Researcher: The target is the DUF552 domain-containing protein from a Candidatus Aenigmatarchaeota archaeon.

Target sequence: MALRDFLPRKKEEVGEEEIKVIDEERVKEEEKIKIKIEKLVKSEDVDKIIRFARQMVVIVKTQELQKKDFGYMQTLIEKLKRNCKQNKIDIVGTQDGYLILAPSFVEIARE

Starting nanobody, numbered sequentially along the chain: QVKLQQSGGGLVQPGGSLRLSCAASESISSFHSVGWYRQAPGNQRELVATILTVGLIFYADSVKGRFTISRDNAKNTVYLQMNNLEPGDTAVYYCNLGRGPGYDGGSSYWGQGTQVTVSS

Predicted complex (target, then binder):
Amino acid sequence: MALRDFLPRKKEEVGEEEIKVIDEERVKEEEKIKIKIEKLVKSEDVDKIIRFARQMVVIVKTQELQKKDFGYMQTLIEKLKRNCKQNKIDIVGTQDGYLILAPSFVEIARE
Amino acid sequence: QVKLQQSGGGLVQPGGSLRLSCAASESISSFHSVGWYRQAPGNQRELVATILTVGLIFYADSVKGRFTISRDNAKNTVYLQMNNLEPGDTAVYYCNLGRGPGYDGGSSYWGQGTQVTVSS
């Protein structure tokens, strides 16, 4: 006498569903490229900008400092340039008084 | 010592154009800054335009949109293209090359000066 105890075999879905269920917002957040906008006004700003530029693109406004103290701005730009070299950060200036800093995994395309 | 030879300049009517040149006796690619200053009678010398290291460029507000600084490293020459000239642009123009504070104490070199006169 064969019992019809053919209950549908429970599929173990928990592991597979957990693997397939990806938090789309968390994945999208992890895939986003960060760009930080900073000002260069004083020497402490250089250290802050370098900390960000190790991990993300940083756009640096220099126009206020240029108008206030052009000589001091040149000193801070040289400090920034040295720190970029030491940290493998690429740096380029624009014709409108912005600096662009990129970490080693980002390439600044040039002509 | 670096020698700078300026050329260009002269008399022009308002709205006219001039191109200034400054040829250096050494490579200009090693300088922290290359630029142009001007001085009118009775005034202090003022910055007109400069190219800093990393390619950063600045213009005085009074010349923005009318003047363009450029350089040709192969010719060791800095240029200032001056368009839509005004009587207020009348001055002696000087090129300047600077080595920056971290090289030799911030040494800089000046051209001999070029007169630009915009007459009404």

Modeller: All structures and effects here are computed predictions, with no laboratory measurement behind them.

Researcher: What happens with S30→G in the nanobody's CDR1 and V54→G in CDR2?

Modeller: Predicted binding is far weaker, with no reliable pose. S30 has no steady contact, but V54 rests against target K81 and forms a backbone hydrogen bond with target G93. Glycine may loosen that pairing, though either substitution could contribute.

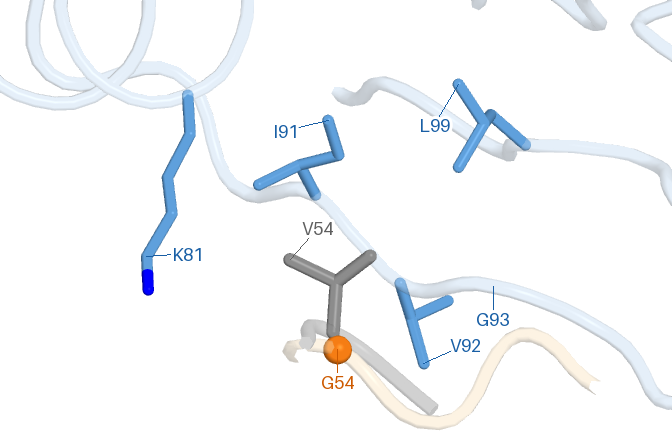
V54→G, overlaid on the earlier pose near target K81 and G93, with the old side chain gray, the new orange and target residues blue. In every panel, a dashed line is a polar contact in that particular model; the discussion ignores those that don't recur across predictions.

Researcher: And G55→K with L56→M, both in CDR2?

Modeller: This variant underperforms in silico. M56 keeps leucine's contacts with target G93, G97, Y98 and L99. G55 only grazes the target, whereas K55 puts a positive charge near target R110, which may repel it. Binder T53 gains a hydrogen bond to target E78, but H32 loses its own. Also gone are binder I57's backbone bond to target T94 and binder D61's salt bridge to target K67.

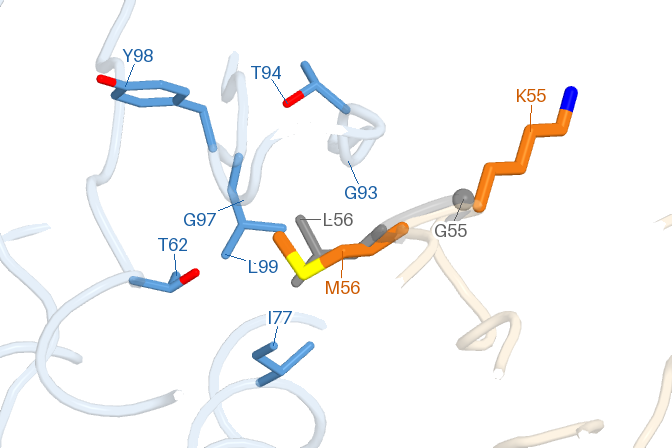
G55→K and L56→M near target G93, G97, Y98 and L99.

Researcher: What about T53→R and V54→A in the same loop?

Modeller: The predicted effect is strongly negative, and the placement becomes uncertain. T53 hydrogen-bonds to target K81, so arginine could bring like charges together, while alanine offers less surface than valine to that lysine.

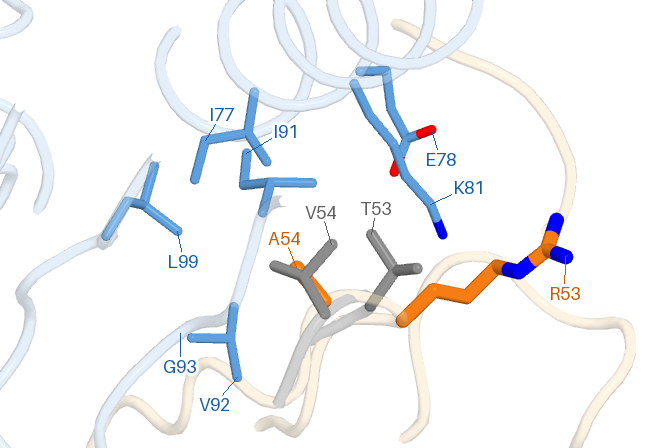
T53→R and V54→A near target E78, K81 and G93.

Researcher: How does G55→E with L56→V fare?

Modeller: By the model, it is much less likely to bind, and no convincing complex emerges. Valine is shorter and branches nearer the backbone, so it may not fill leucine's site. Glutamate also adds charge and restricts a backbone that glycine leaves flexible.

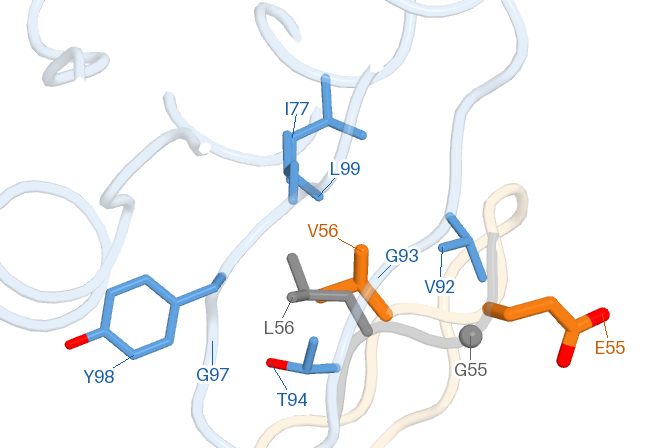
G55→E and L56→V near target G93, T94 and L99.

Researcher: And L56→S alone?

Modeller: Predicted binding drops sharply, leaving no dependable pose. Here the loss belongs to one position. A small, polar serine probably cannot cover the target strand surface around G93 and L99 as leucine does.

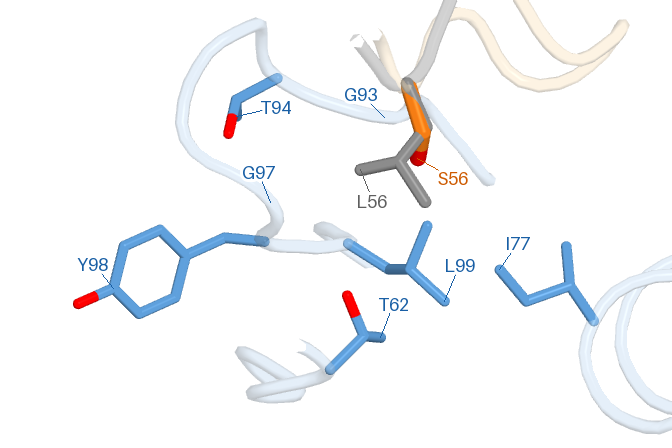
L56→S near target G93, G97, Y98 and L99.

Researcher: What do L52→P and T53→D do in CDR2?

Modeller: They underperform badly in silico, with the docking unresolved. L52 lies against F70 and Q74 on the target helix, and proline could sacrifice that packing and distort the loop. Aspartate might suit target K81, but acidic target E78 is also nearby.

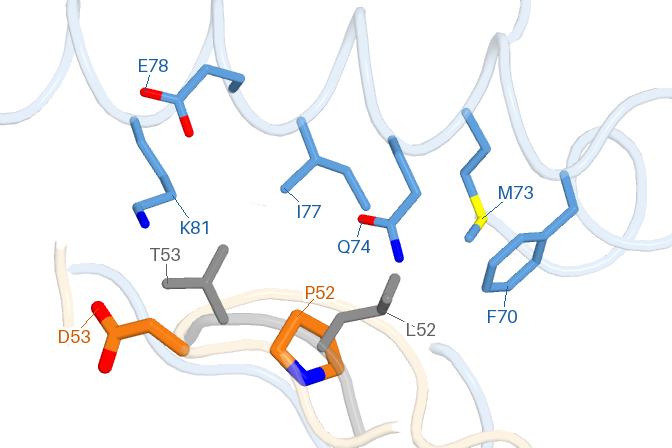
L52→P and T53→D near target F70, Q74, E78 and K81.

Researcher: How about S33→E in CDR1 with T53→H?

Modeller: The predicted effect is heavily negative, and the model cannot settle on a pose. S33 just brushes target Q74, so glutamate may crowd the helix. Histidine's ring may also fit poorly where threonine bonds to target K81.

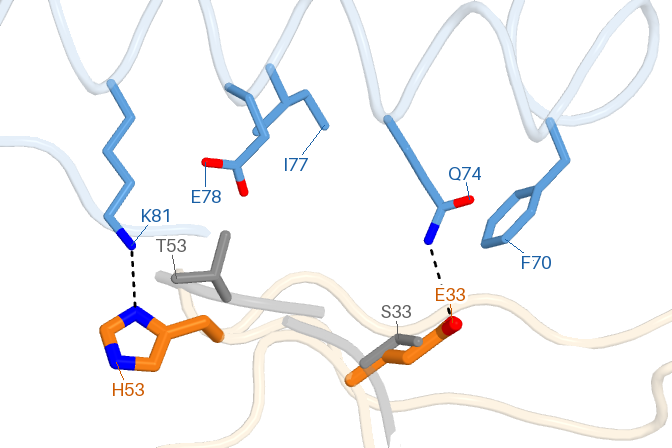
S33→E and T53→H near target Q74, E78 and K81.

Researcher: What does L56→F do by itself?

Modeller: Predicted binding is much weaker, without a trustworthy pose. Phenylalanine is hydrophobic like leucine, so this suggests the site by target G93 and L99 also selects for size and shape.

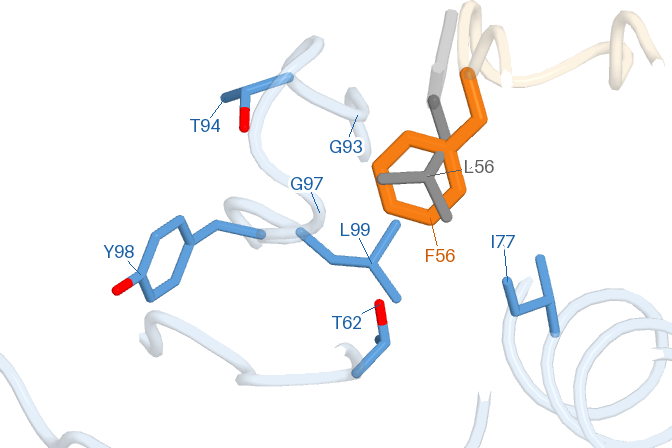
L56→F near target G93, G97, Y98 and L99.

Researcher: And L52→M together with L56→Q?

Modeller: That variant is far less likely to bind, by the model, and its orientation is unclear. Methionine could plausibly preserve contact with target F70, whereas glutamine brings a polar amide to the site by target L99. I suspect the latter, but the pair doesn't establish it.

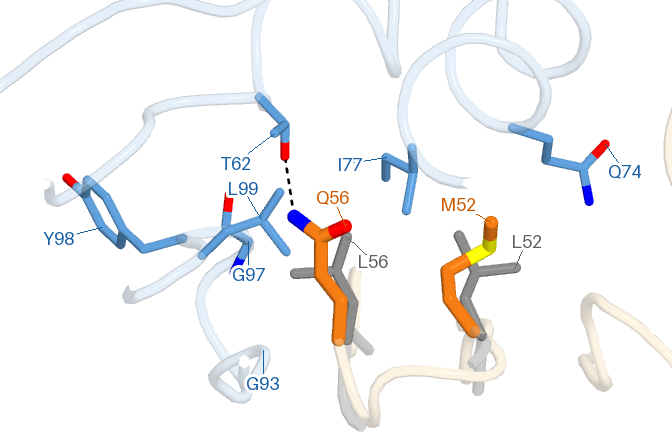
L52→M and L56→Q near target Q74, G93 and L99.

Researcher: What comes of V54→A with G55→N?

Modeller: It underperforms by a wide margin in silico, yielding no credible pose. Alanine trims the side chain against target K81, and asparagine adds bulk where glycine skims target G93 and T94. Either might disturb the neighbouring backbone pairing.

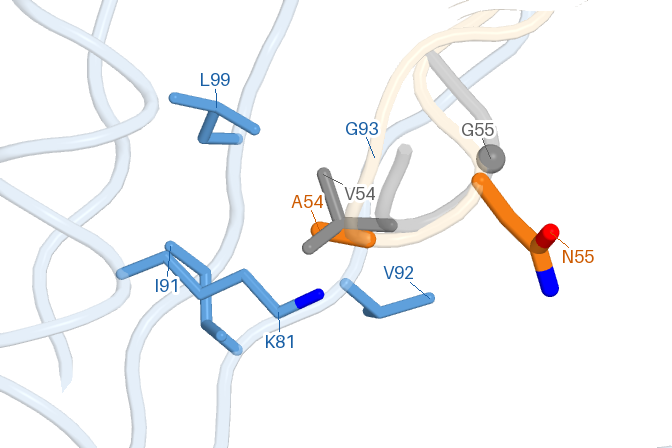
V54→A and G55→N near target K81, V92 and G93.

Researcher: And T50→S with L56→Q, both in CDR2?

Modeller: The predicted effect is severely negative, with no well-defined complex. Serine removes a methyl group from a residue touching target F70. Glutamine again replaces the leucine beside target L99, probably the larger disruption. The starting design remains the current lead.

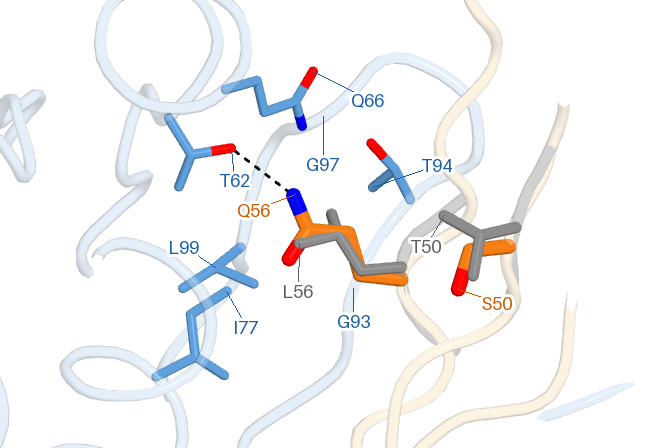
T50→S and L56→Q near target Q66, G93 and L99.

Researcher: What about T53→I and F58→I in CDR2?

Modeller: Predicted binding is stronger, and this becomes the current lead. Position 53 trades its hydrogen bond to target K81 for packing against target I77 and E78. I58 keeps phenylalanine's contacts with target Q66 and M73, and meets F70 in place of G97. Both isoleucines plausibly suit the helix's nonpolar surface, though their contributions can't be separated.

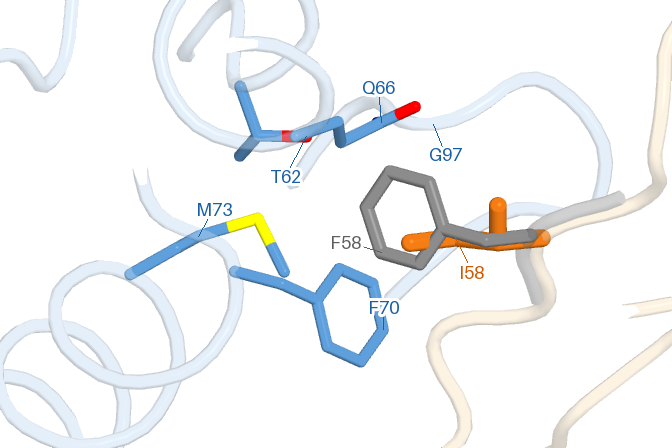
F58→I near target Q66, F70, M73 and G97.

Researcher: On that lead, what do I53→L and L56→I do?

Modeller: The variant falls far below the current lead in silico. L53 keeps target E78 but exchanges I77 for K81. I56 retains target G93 and L99 and reaches I77, but loses G97 and Y98. The residues are isomers, so the branching position probably matters at one or both sites.

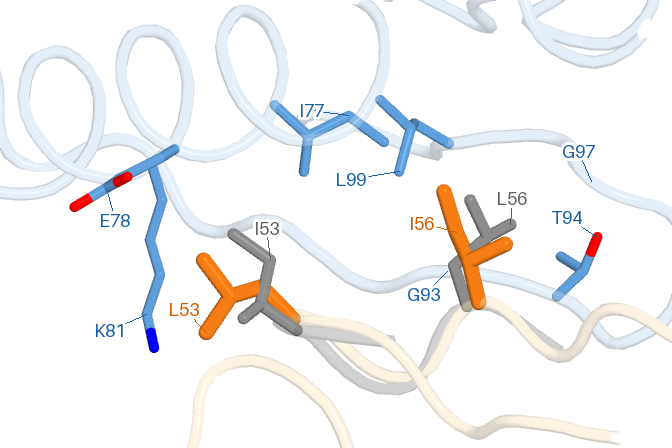
I53→L and L56→I near target I77, E78, K81 and L99.

Researcher: How do T50→S and I57→F in CDR2 compare with the current lead?

Modeller: This variant is more likely to bind, by the model, and both substitutions carry forward. Position 50 only grazes target F70 before and after. F57 retains isoleucine's backbone bond to target T94 and its packing on Q95. Binder Y59 gains a backbone hydrogen bond to target Q66, perhaps through a small loop shift. The substituted residues' own contacts don't explain the gain.

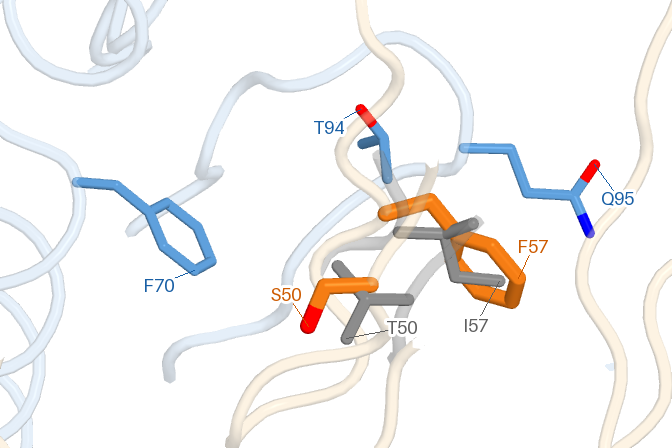
T50→S and I57→F near target F70, T94 and Q95.

Researcher: And H32→G in CDR1 with L56→T?

Modeller: Predicted binding is far weaker than the current lead's, and the pose becomes unreliable. H32 makes only marginal contact with target E78 in this lead, though glycine could loosen CDR1. Threonine is shorter and more polar than leucine, so it probably fits poorly against target L99.

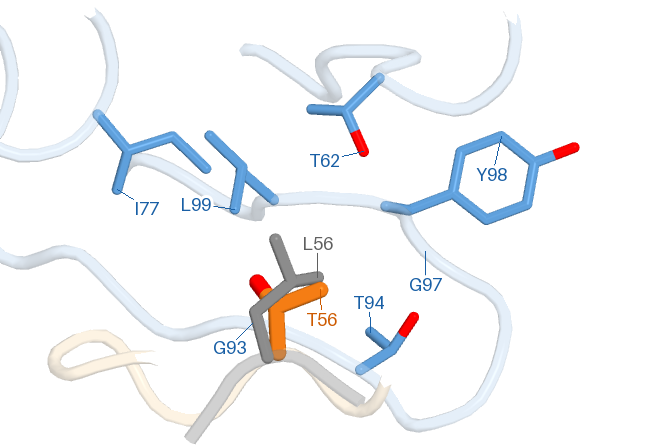
L56→T near target G93, G97, Y98 and L99.

Researcher: What about H32→K alone?

Modeller: It outperforms the current lead in silico and replaces it. Where histidine hardly reaches target E78, lysine lies against it and forms a salt bridge. Its length and positive charge likely account for the gain, which belongs to this substitution alone.

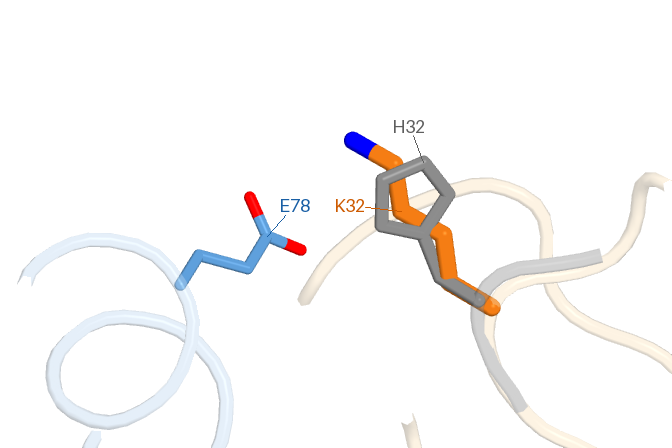
H32→K beside target E78.

Researcher: Which design comes out best overall?

Modeller: The one carrying H32→K, T50→S, T53→I, I57→F and F58→I. Its predicted binding is far stronger than the starting design's, with a confidently modelled interface.

Final sequence: QVKLQQSGGGLVQPGGSLRLSCAASESISSFKSVGWYRQAPGNQRELVASILIVGLFIYADSVKGRFTISRDNAKNTVYLQMNNLEPGDTAVYYCNLGRGPGYDGGSSYWGQGTQVTVSS

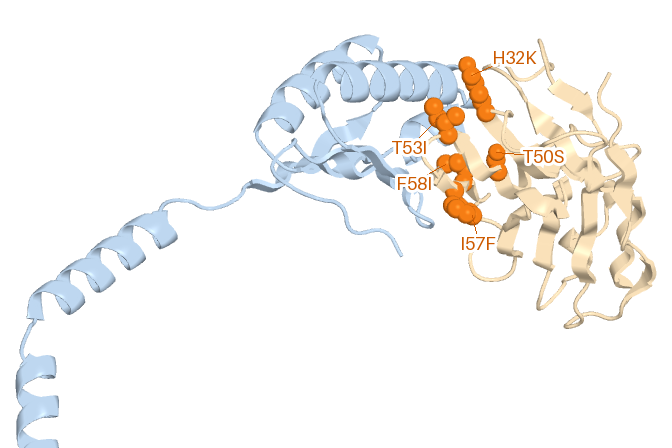
The whole final complex, with the target pale blue, the binder pale orange and side chains that differ from the start as orange spheres.

Researcher: So what does this target want from a binder?

Modeller: The predictions favor a largely hydrophobic CDR2 spanning the target's helix and strands. Binder L56 sits against target G93, G97, Y98 and L99, while binder V54 and F57 make backbone bonds to target G93 and T94. Along the helix, binder L47, L52 and I58 cover target F70, and binder I53 meets target I77, E78 and K81. Complementary charges flank this packing: binder K32 with target E78, and binder D61 with target K67.

Above all, the predictions favor keeping leucine at binder position 56, since every variant replacing it does worse. They also argue against shrinking V54, enlarging G55, or putting charged residues or histidine at 53, although that evidence comes only from paired substitutions.